The binder covers a mostly helical surface of succinate dehydrogenase from Rhodobacterales. Small polar and aliphatic side chains line much of this patch, which also takes in a tryptophan and an arginine near the target's N-terminus.

Target sequence: MRWGMMALALLTTGGCVASTGEDLTRAAARSVISRTLVSNYPGLPVEPTLSCIIDNATTPELVSLASDSVTGPTAATVQTVSTVATRAGTLQCLSRGGVSFPT

The starting design is a three-helix minibinder of 67 residues: SEEEELKALFRRVFREATSQEDKMEIVSAGLEIKEALERARGSPRRVREVIRSARRALEAILRALLA

Structure prediction before any mutation:
């Protein structure tokens, strides 16, 4: 943890009230998931699908997606979104919201 | 390009971090770098300076992770 505290202090010493950690991670993940859905699943309504994906992603998955917002989406990004999107909890969430995957 | 190399370095640093707390800190740093690059847009000199500063910071983090 020694290097992490020093590096963060160096990069975040702007002196502003900062939203950090969980809020930033969720916002960044939301951005990249939205872009991935638009590009790879254009038939799905973005907002309800996005909400269901976020609600059913694990913390490591959300953090990984957030990192993809920094550098841009990759094939791994699409795979992660697809994995969460086809998870049973996500499918149940989508079904309750009236969203159907095309068959 | 310099920007693609910086992205690759960021991805390596992110992958090398083992805890989710460290990964979140690295993401926060990456977003700060991205914002700094956007603010520097229109000045090639400022863009170059931001990239070099960001690369040095990420390399230092990577060395600490690999040590």
């Amino acid at each position: 943890m020694r290097w992490g505290m020093m590096a963060l202090a160096l990069l975040t010493t702007g002196g502003c009230v900062a939203s950090t950690g969980e809020d930033l991670t969720r916002a960044a993940a939301r951005s990249v998931i939205s872009r991935t859905l638009v590009s790879n699943y254009p038939g799905l309504p973005v907002e309800p699908t996005l909400s269901c994906i976020i609600d059913n992603a694990t913390t490591p998955e959300l953090v990984s997606l957030a990192s993809d917002s920094v550098t841009g989406p990759t094939a791994a990004t699409v795979q992660t979104v697809s994995t969460v999107a086809t998870r049973a909890g996500t499918l149940q969430c989508l079904s309750r919201g009236g969203v159907s995957f095309p068959t | 390009s310099e920007e693609e190399e910086l992205k690759a370095l960021f991805r390596r640093v992110f992958r090398e971090a083992t805890s989710q707390e460290d990964k979140m800190e690295i993401v926060s740093a990456g977003l700060e770098i991205k914002e700094a690059l956007e603010r520097a847009r229109g000045s090639p000199r400022r863009v170059r300076e931001v990239i070099r500063s960001a690369r040095r910071a990420l390399e230092a983090i990577l060395r600490a992770l690999l040590a």

All structures and binding effects described here are computed, and none has been tested by experiment. Each variant is made from, and compared with, the reference, meaning the best design so far. At first this is the starting design.

Under F14S, the predicted affinity of the binder moves downward. Phe14, in binder helix 1, rests against target Val63 and Ser67, whereas the serine variant cannot be placed on the target with confidence. A small hydroxyl side chain probably leaves bare the surface that the ring covers. The reference stays.

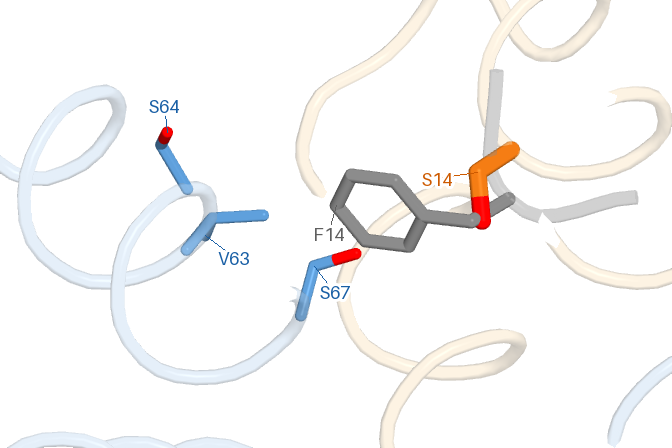
F14S near target Val63, Ser64 and Ser67, with the old side chain in gray, the new one in orange and target residues in blue. Each close-up shows one of several predicted models, with close polar atoms joined by dashes; the text counts only contacts that most of the models share.

For F10N+S19R, the direction of predicted binding is steeply downward. Phe10 in binder helix 1 lies across target Ser67, Val70 and Thr71, while binder Ser19 sits in a loop with no steady partner. The variant has no reliable bound model and is dropped. Loss of the aromatic contact is the likelier cause, although the mutations are not tested separately.

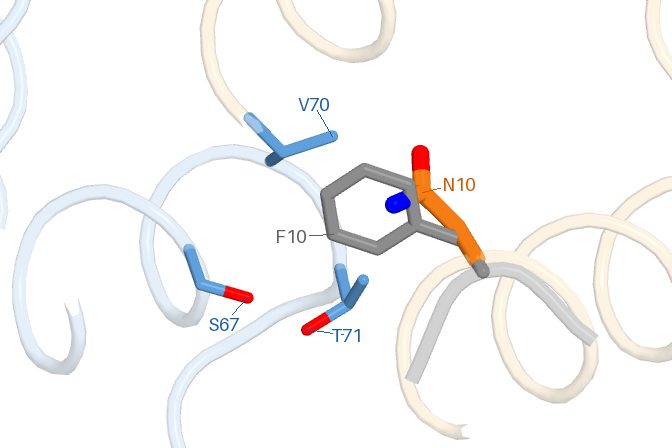
F10N beside target Ser67, Val70 and Thr71.

With E32V, predicted binding holds steady. Glu32 in binder helix 2 only grazes target Leu11, and valine settles against both Leu8 and Leu11. A nonpolar side chain suits these leucines, but the added contact brings no clear benefit, so the reference keeps Glu32.

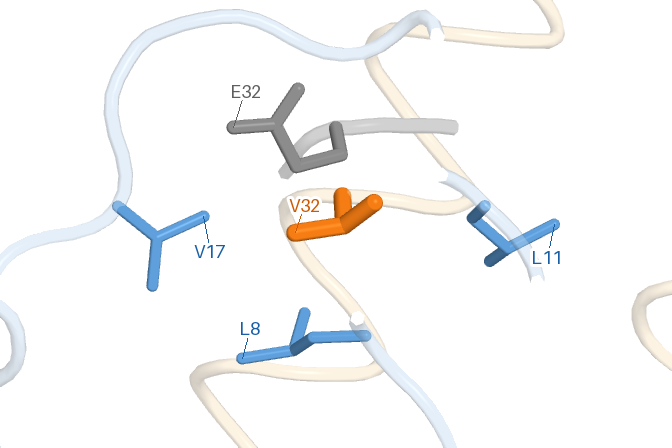
E32V with target Leu8, Leu11 and Val17.

Under K7R+E25N, the modelled affinity stays about where it is. In binder helix 1, arginine keeps the contact of Lys7 with target Thr71 and adds a hydrogen bond to its backbone. In helix 2, asparagine gives up the faint contact of Glu25 with target Gly4 and Leu8. The changes may each be minor or may cancel, and neither is kept.

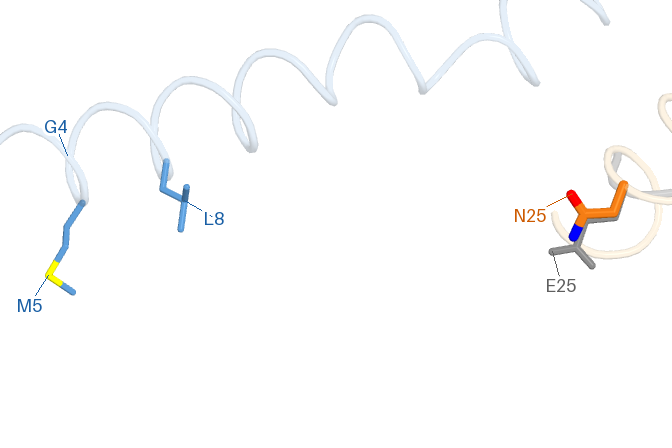
E25N near target Gly4, Met5 and Leu8.

For A64E, predicted binding moves sharply upward. Ala64 in binder helix 3 hardly reaches target Trp3, while the longer glutamate lies against it and forms a hydrogen bond. Tryptophan suits such a partner because it offers an NH donor as well as a broad ring. Binder Asp22 also gains a salt bridge to target Arg2, suggesting a better seating of the target's N-terminus. This variant becomes the reference.

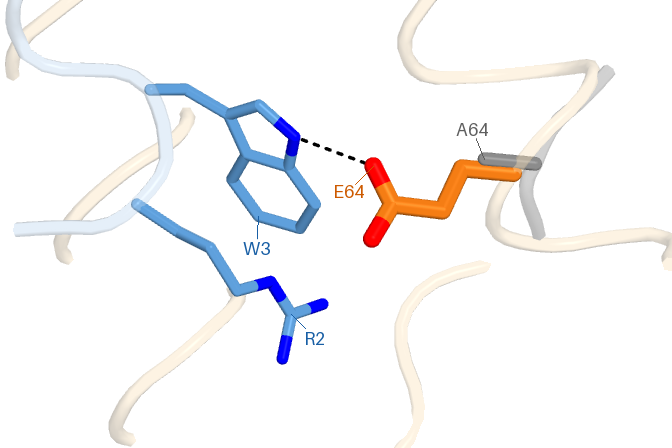
A64E with target Arg2 and Trp3, the old binder overlaid on the new pose.

With I61Y, binding is predicted to weaken. Ile61 in binder helix 3 presses on target Trp3, but tyrosine finds no stable contact. Binder Asp22 loses both its salt bridge to target Arg2 and its contact with Trp3, and binder Glu25 leaves target Met1. The larger ring plausibly fits poorly and unsettles this region, so Ile61 stays.

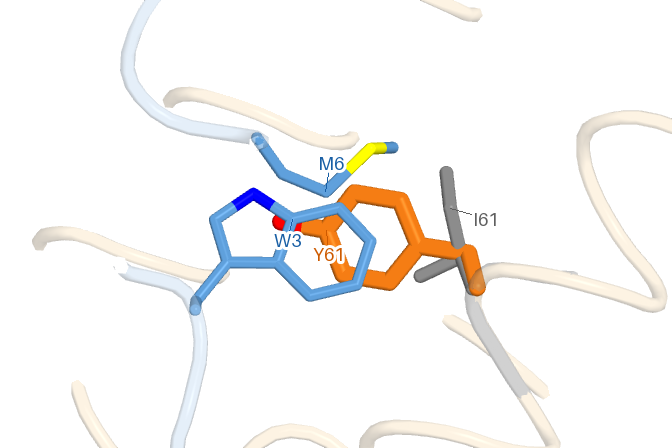
I61Y near target Trp3 and Met6, the old binder overlaid on the new pose.

Under F14L, the expected affinity falls a long way. Binder Phe14 spans target Val63, Ser64 and Ser67 in the reference, whereas leucine only brushes Ser67. A contact gained between binder Leu31 and target Ala28 does not compensate. Taken with F14S, this suggests that the site needs the reach and flat face of the ring, beyond hydrophobicity alone.

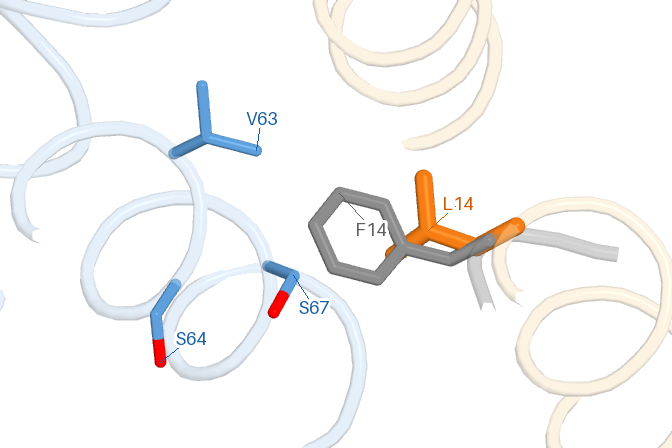
F14L against target Val63, Ser64 and Ser67.

For S28A+A29V, the direction of predicted binding is upward. Both positions are in binder helix 2. Residue 28 skims target Leu24 before and after, while valine at 29 reaches target Trp3, where alanine has no steady contact. Binder Gln20, Glu32 and Ala60 also gain contacts with target Thr59, Ala7 and Met6, respectively. Extra nonpolar cover for the tryptophan may help, as may alanine's preference for helices, but the shares are unknown. Both mutations join A64E in the reference.

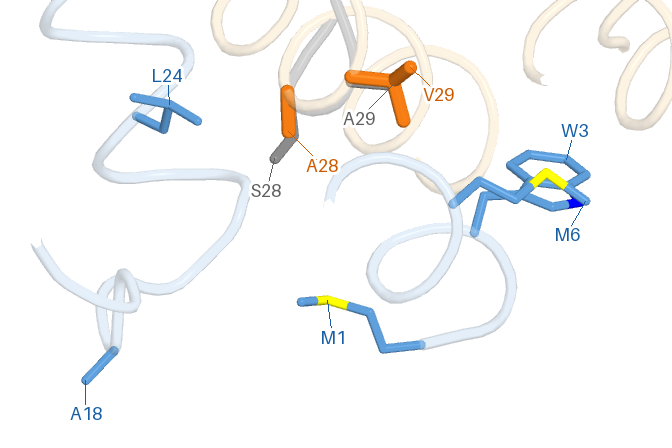
S28A+A29V with target Met1, Trp3, Met6, Ala18 and Leu24.

With F10Y+Q20L, computed binding is essentially unchanged. Binder Tyr10 still lies on target Val70 and Thr71, and now hydrogen-bonds to Ser67. In helix 2, Leu20 retains the contacts of Gln20 with target Thr59 and Pro60 and adds Val63. Position 10 appears to tolerate another aromatic ring, but the pair is not carried forward.

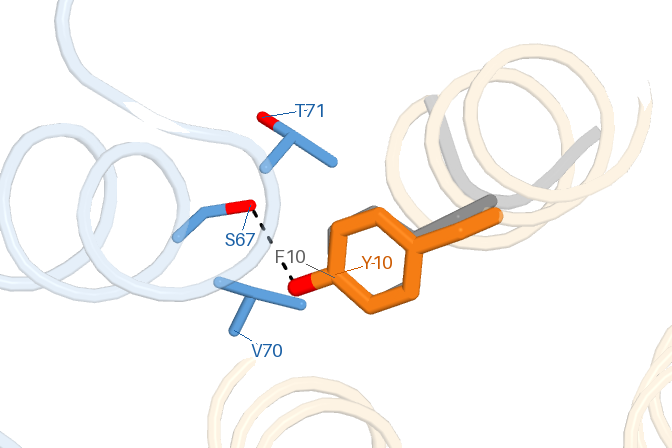
F10Y beside target Ser67, Val70 and Thr71.

Under M24S, the predicted affinity drops sharply. Met24 in binder helix 2 touches target Glu22, Thr25 and Val63, linking stretches that are far apart in sequence. Serine scarcely reaches Thr25 and Val63. Binder Gln20 also loses target Thr59, although binder Leu31 gains Ala28. The long, flexible methionine probably fills space that serine cannot, and it is retained.

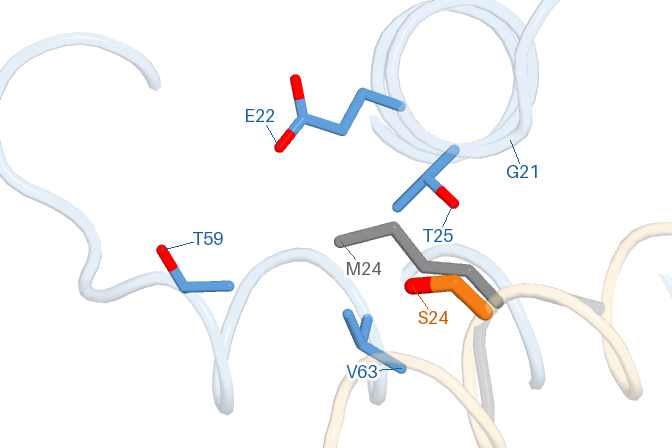
M24S among target Gly21, Glu22, Thr25, Thr59 and Val63.

For F14K+I61V, modelled binding heads far downward. In the reference, binder Phe14 covers target Val63 and Ser67, and binder Ile61 meets target Trp3 and Met6. No trustworthy complex emerges for the variant. The result agrees with the other replacements of Phe14, though shortening residue 61 may also contribute. Neither mutation is kept.

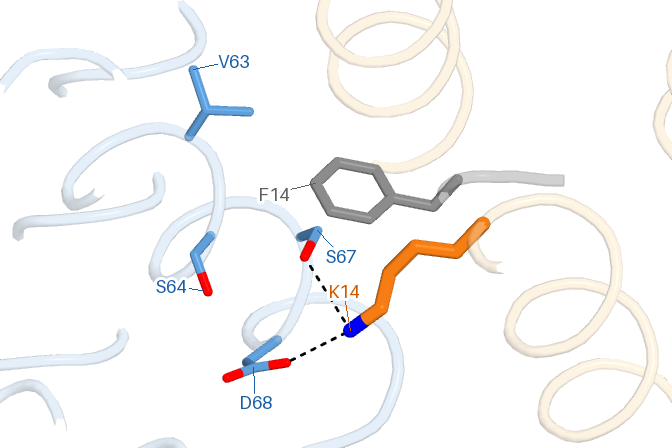
F14K near target Val63, Ser64, Ser67 and Asp68.

With V29M, predicted binding stays level. Binder Val29 sits against target Trp3, while methionine touches it only lightly, and binder Glu32 loses target Ala7. The contacts do not explain why this costs so little, and the result cautions against crediting the earlier gain to valine's contact alone. The reference keeps Val29.

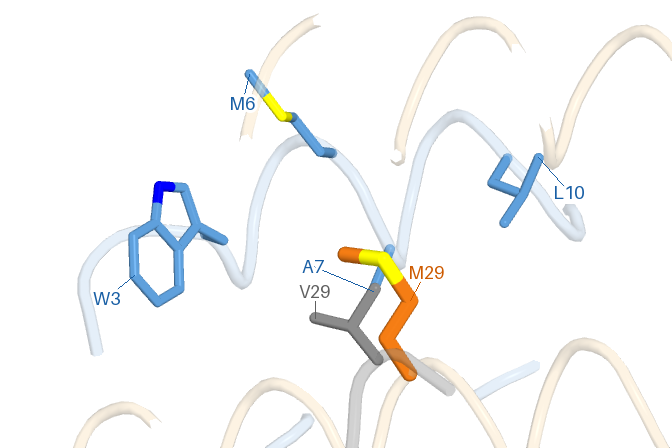
V29M with target Trp3, Met6, Ala7 and Leu10.

Under V27T+G30W, the computed affinity moves far downward. In binder helix 2, Val27 nestles against target Ala66 and Ser67, and Gly30 just reaches Val70. The variant's placement is uncertain, so its contacts cannot be read. Threonine brings a hydroxyl into a close-fitting site, and tryptophan adds great bulk where there may be little room. Either could be responsible, and both are dropped.

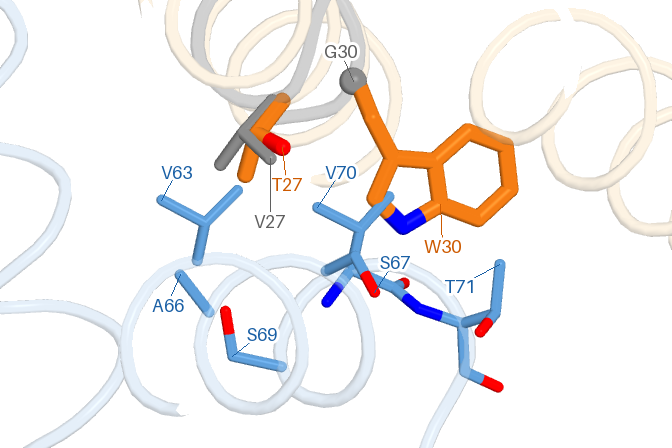
V27T+G30W overlaid on the earlier design's pose, with target Val63, Ala66, Ser67, Ser69, Val70 and Thr71.

For Q20I+E32Y, the direction of predicted binding is downward. Binder Ile20 keeps target Pro60 but lacks the contact of Gln20 with Thr59. Binder Tyr32 extends from target Ala7, the partner of Glu32, to Leu8, Leu11 and Val17, while neighboring binder Ile33 loses target Leu10. The losses may outweigh the ring's wider coverage, but the contacts do not settle this. The reference stands.

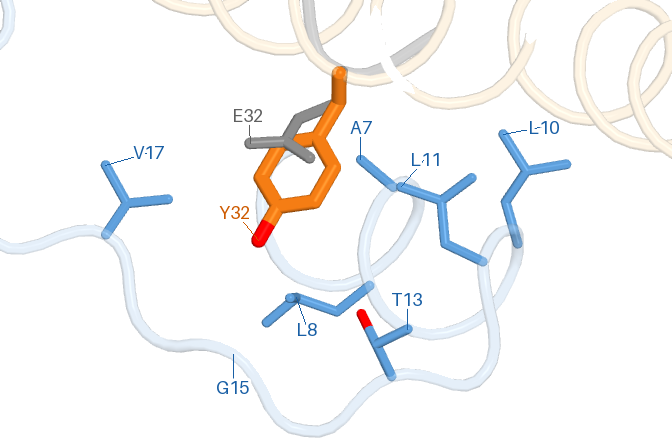
E32Y among target Ala7, Leu8, Leu10, Leu11 and Val17.

With D22V+L31N, predicted binding weakens greatly. In binder helix 2, valine loses the salt bridge of Asp22 to target Arg2 and its contact with Trp3. Asn31 keeps target Leu24 but, unlike Leu31, misses Val70. The binder shifts, and its Glu25 loses contact with target Trp3 along with hydrogen bonds to the Arg2 and Trp3 backbone. Removing a charge pair and making a nonpolar contact polar could both hurt, and the variant is set aside.

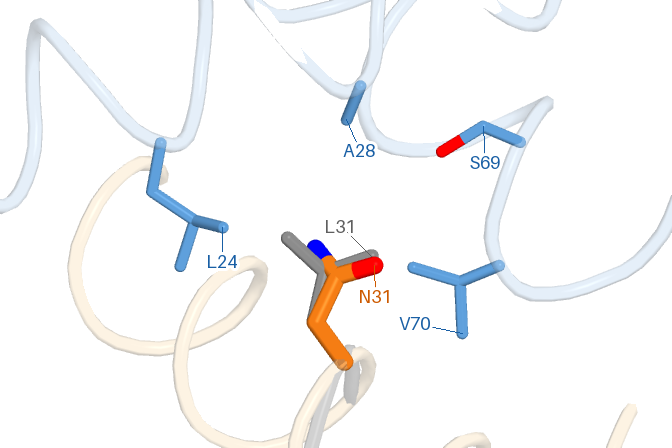
L31N with target Leu24, Ala28, Ser69 and Val70, the old binder overlaid on the new pose.

Under E25V+E32D, the expected affinity falls steeply. In the current reference, binder Glu25 lies against target Met1 and Trp3 and hydrogen-bonds to the backbone of Arg2 and Trp3. Valine's side chain cannot make those bonds and only grazes Trp3, Gly4 and Leu8. The shorter binder Asp32 loses target Ala7. Binder Gln20, Asp22 and Val29 also lose their links to target Thr59, Arg2 and Trp3, respectively. The earlier tolerance of K7R+E25N may reflect how little Glu25 contacts the target in the starting design. Both glutamates stay.

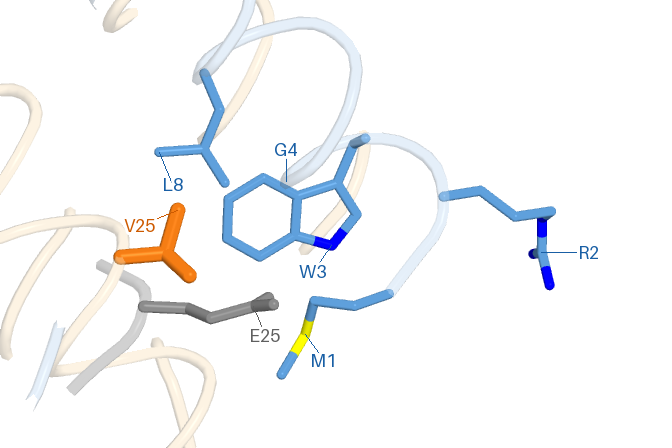
E25V near target Met1, Arg2, Trp3, Gly4 and Leu8.

For F10V+E25F, predicted binding turns sharply downward. The mutations remove the ring that binder Phe10 lays over target Ser67, Val70 and Thr71, and the carboxylate that binder Glu25 offers to the target's N-terminal backbone. Both losses are plausible causes, but the variant yields no dependable bound structure to inspect, and it is not kept.

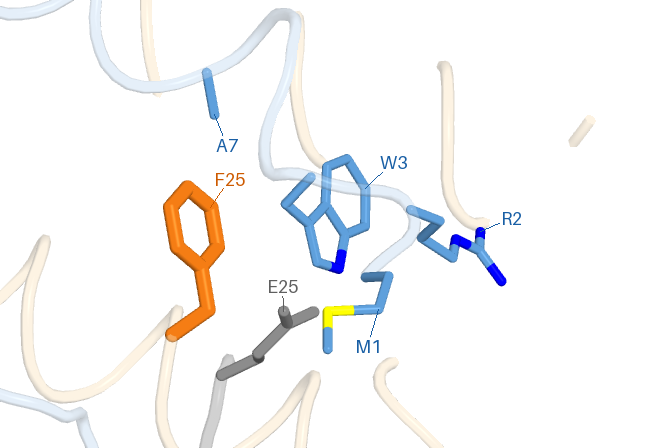
E25F beside target Met1, Arg2, Trp3 and Ala7.

The best design overall is S28A+A29V+A64E, which has a confidently modelled interface and far better predicted binding than the start.

Final sequence: SEEEELKALFRRVFREATSQEDKMEIVAVGLEIKEALERARGSPRRVREVIRSARRALEAILRELLA

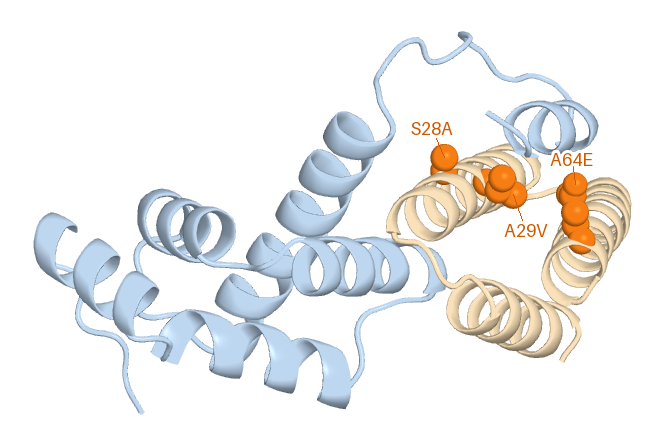
The whole final complex, with the target in pale blue, the binder in pale orange and side chains that differ from the start as orange spheres.

Along the target helix from Val63 to Thr71, the predictions favor aromatic and nonpolar cover. The clearest preferences are for phenylalanine at binder position 14 and a long side chain such as methionine at 24. Paired mutations also point, less firmly, to phenylalanine or tyrosine at 10, valine at 27, little bulk at 30 and leucine at 31.

Around target Arg2 and Trp3, the predictions favor acidic side chains alongside compact aliphatic ones. Binder Glu64 hydrogen-bonds to the tryptophan, Asp22 pairs with the arginine and Glu25 holds the backbone, while Ile61 and Val29 rest against the tryptophan. Support is most direct for Glu64 and Ile61. Val29 is favored together with Ala28, and methionine serves about as well at 29.

The models disfavor shrinking the large nonpolar side chains, putting tyrosine at 61 and removing the acids once they engage the target's N-terminus. Extra hydrophobic contact at binder position 20 or 32 brings no predicted gain in the variants tried.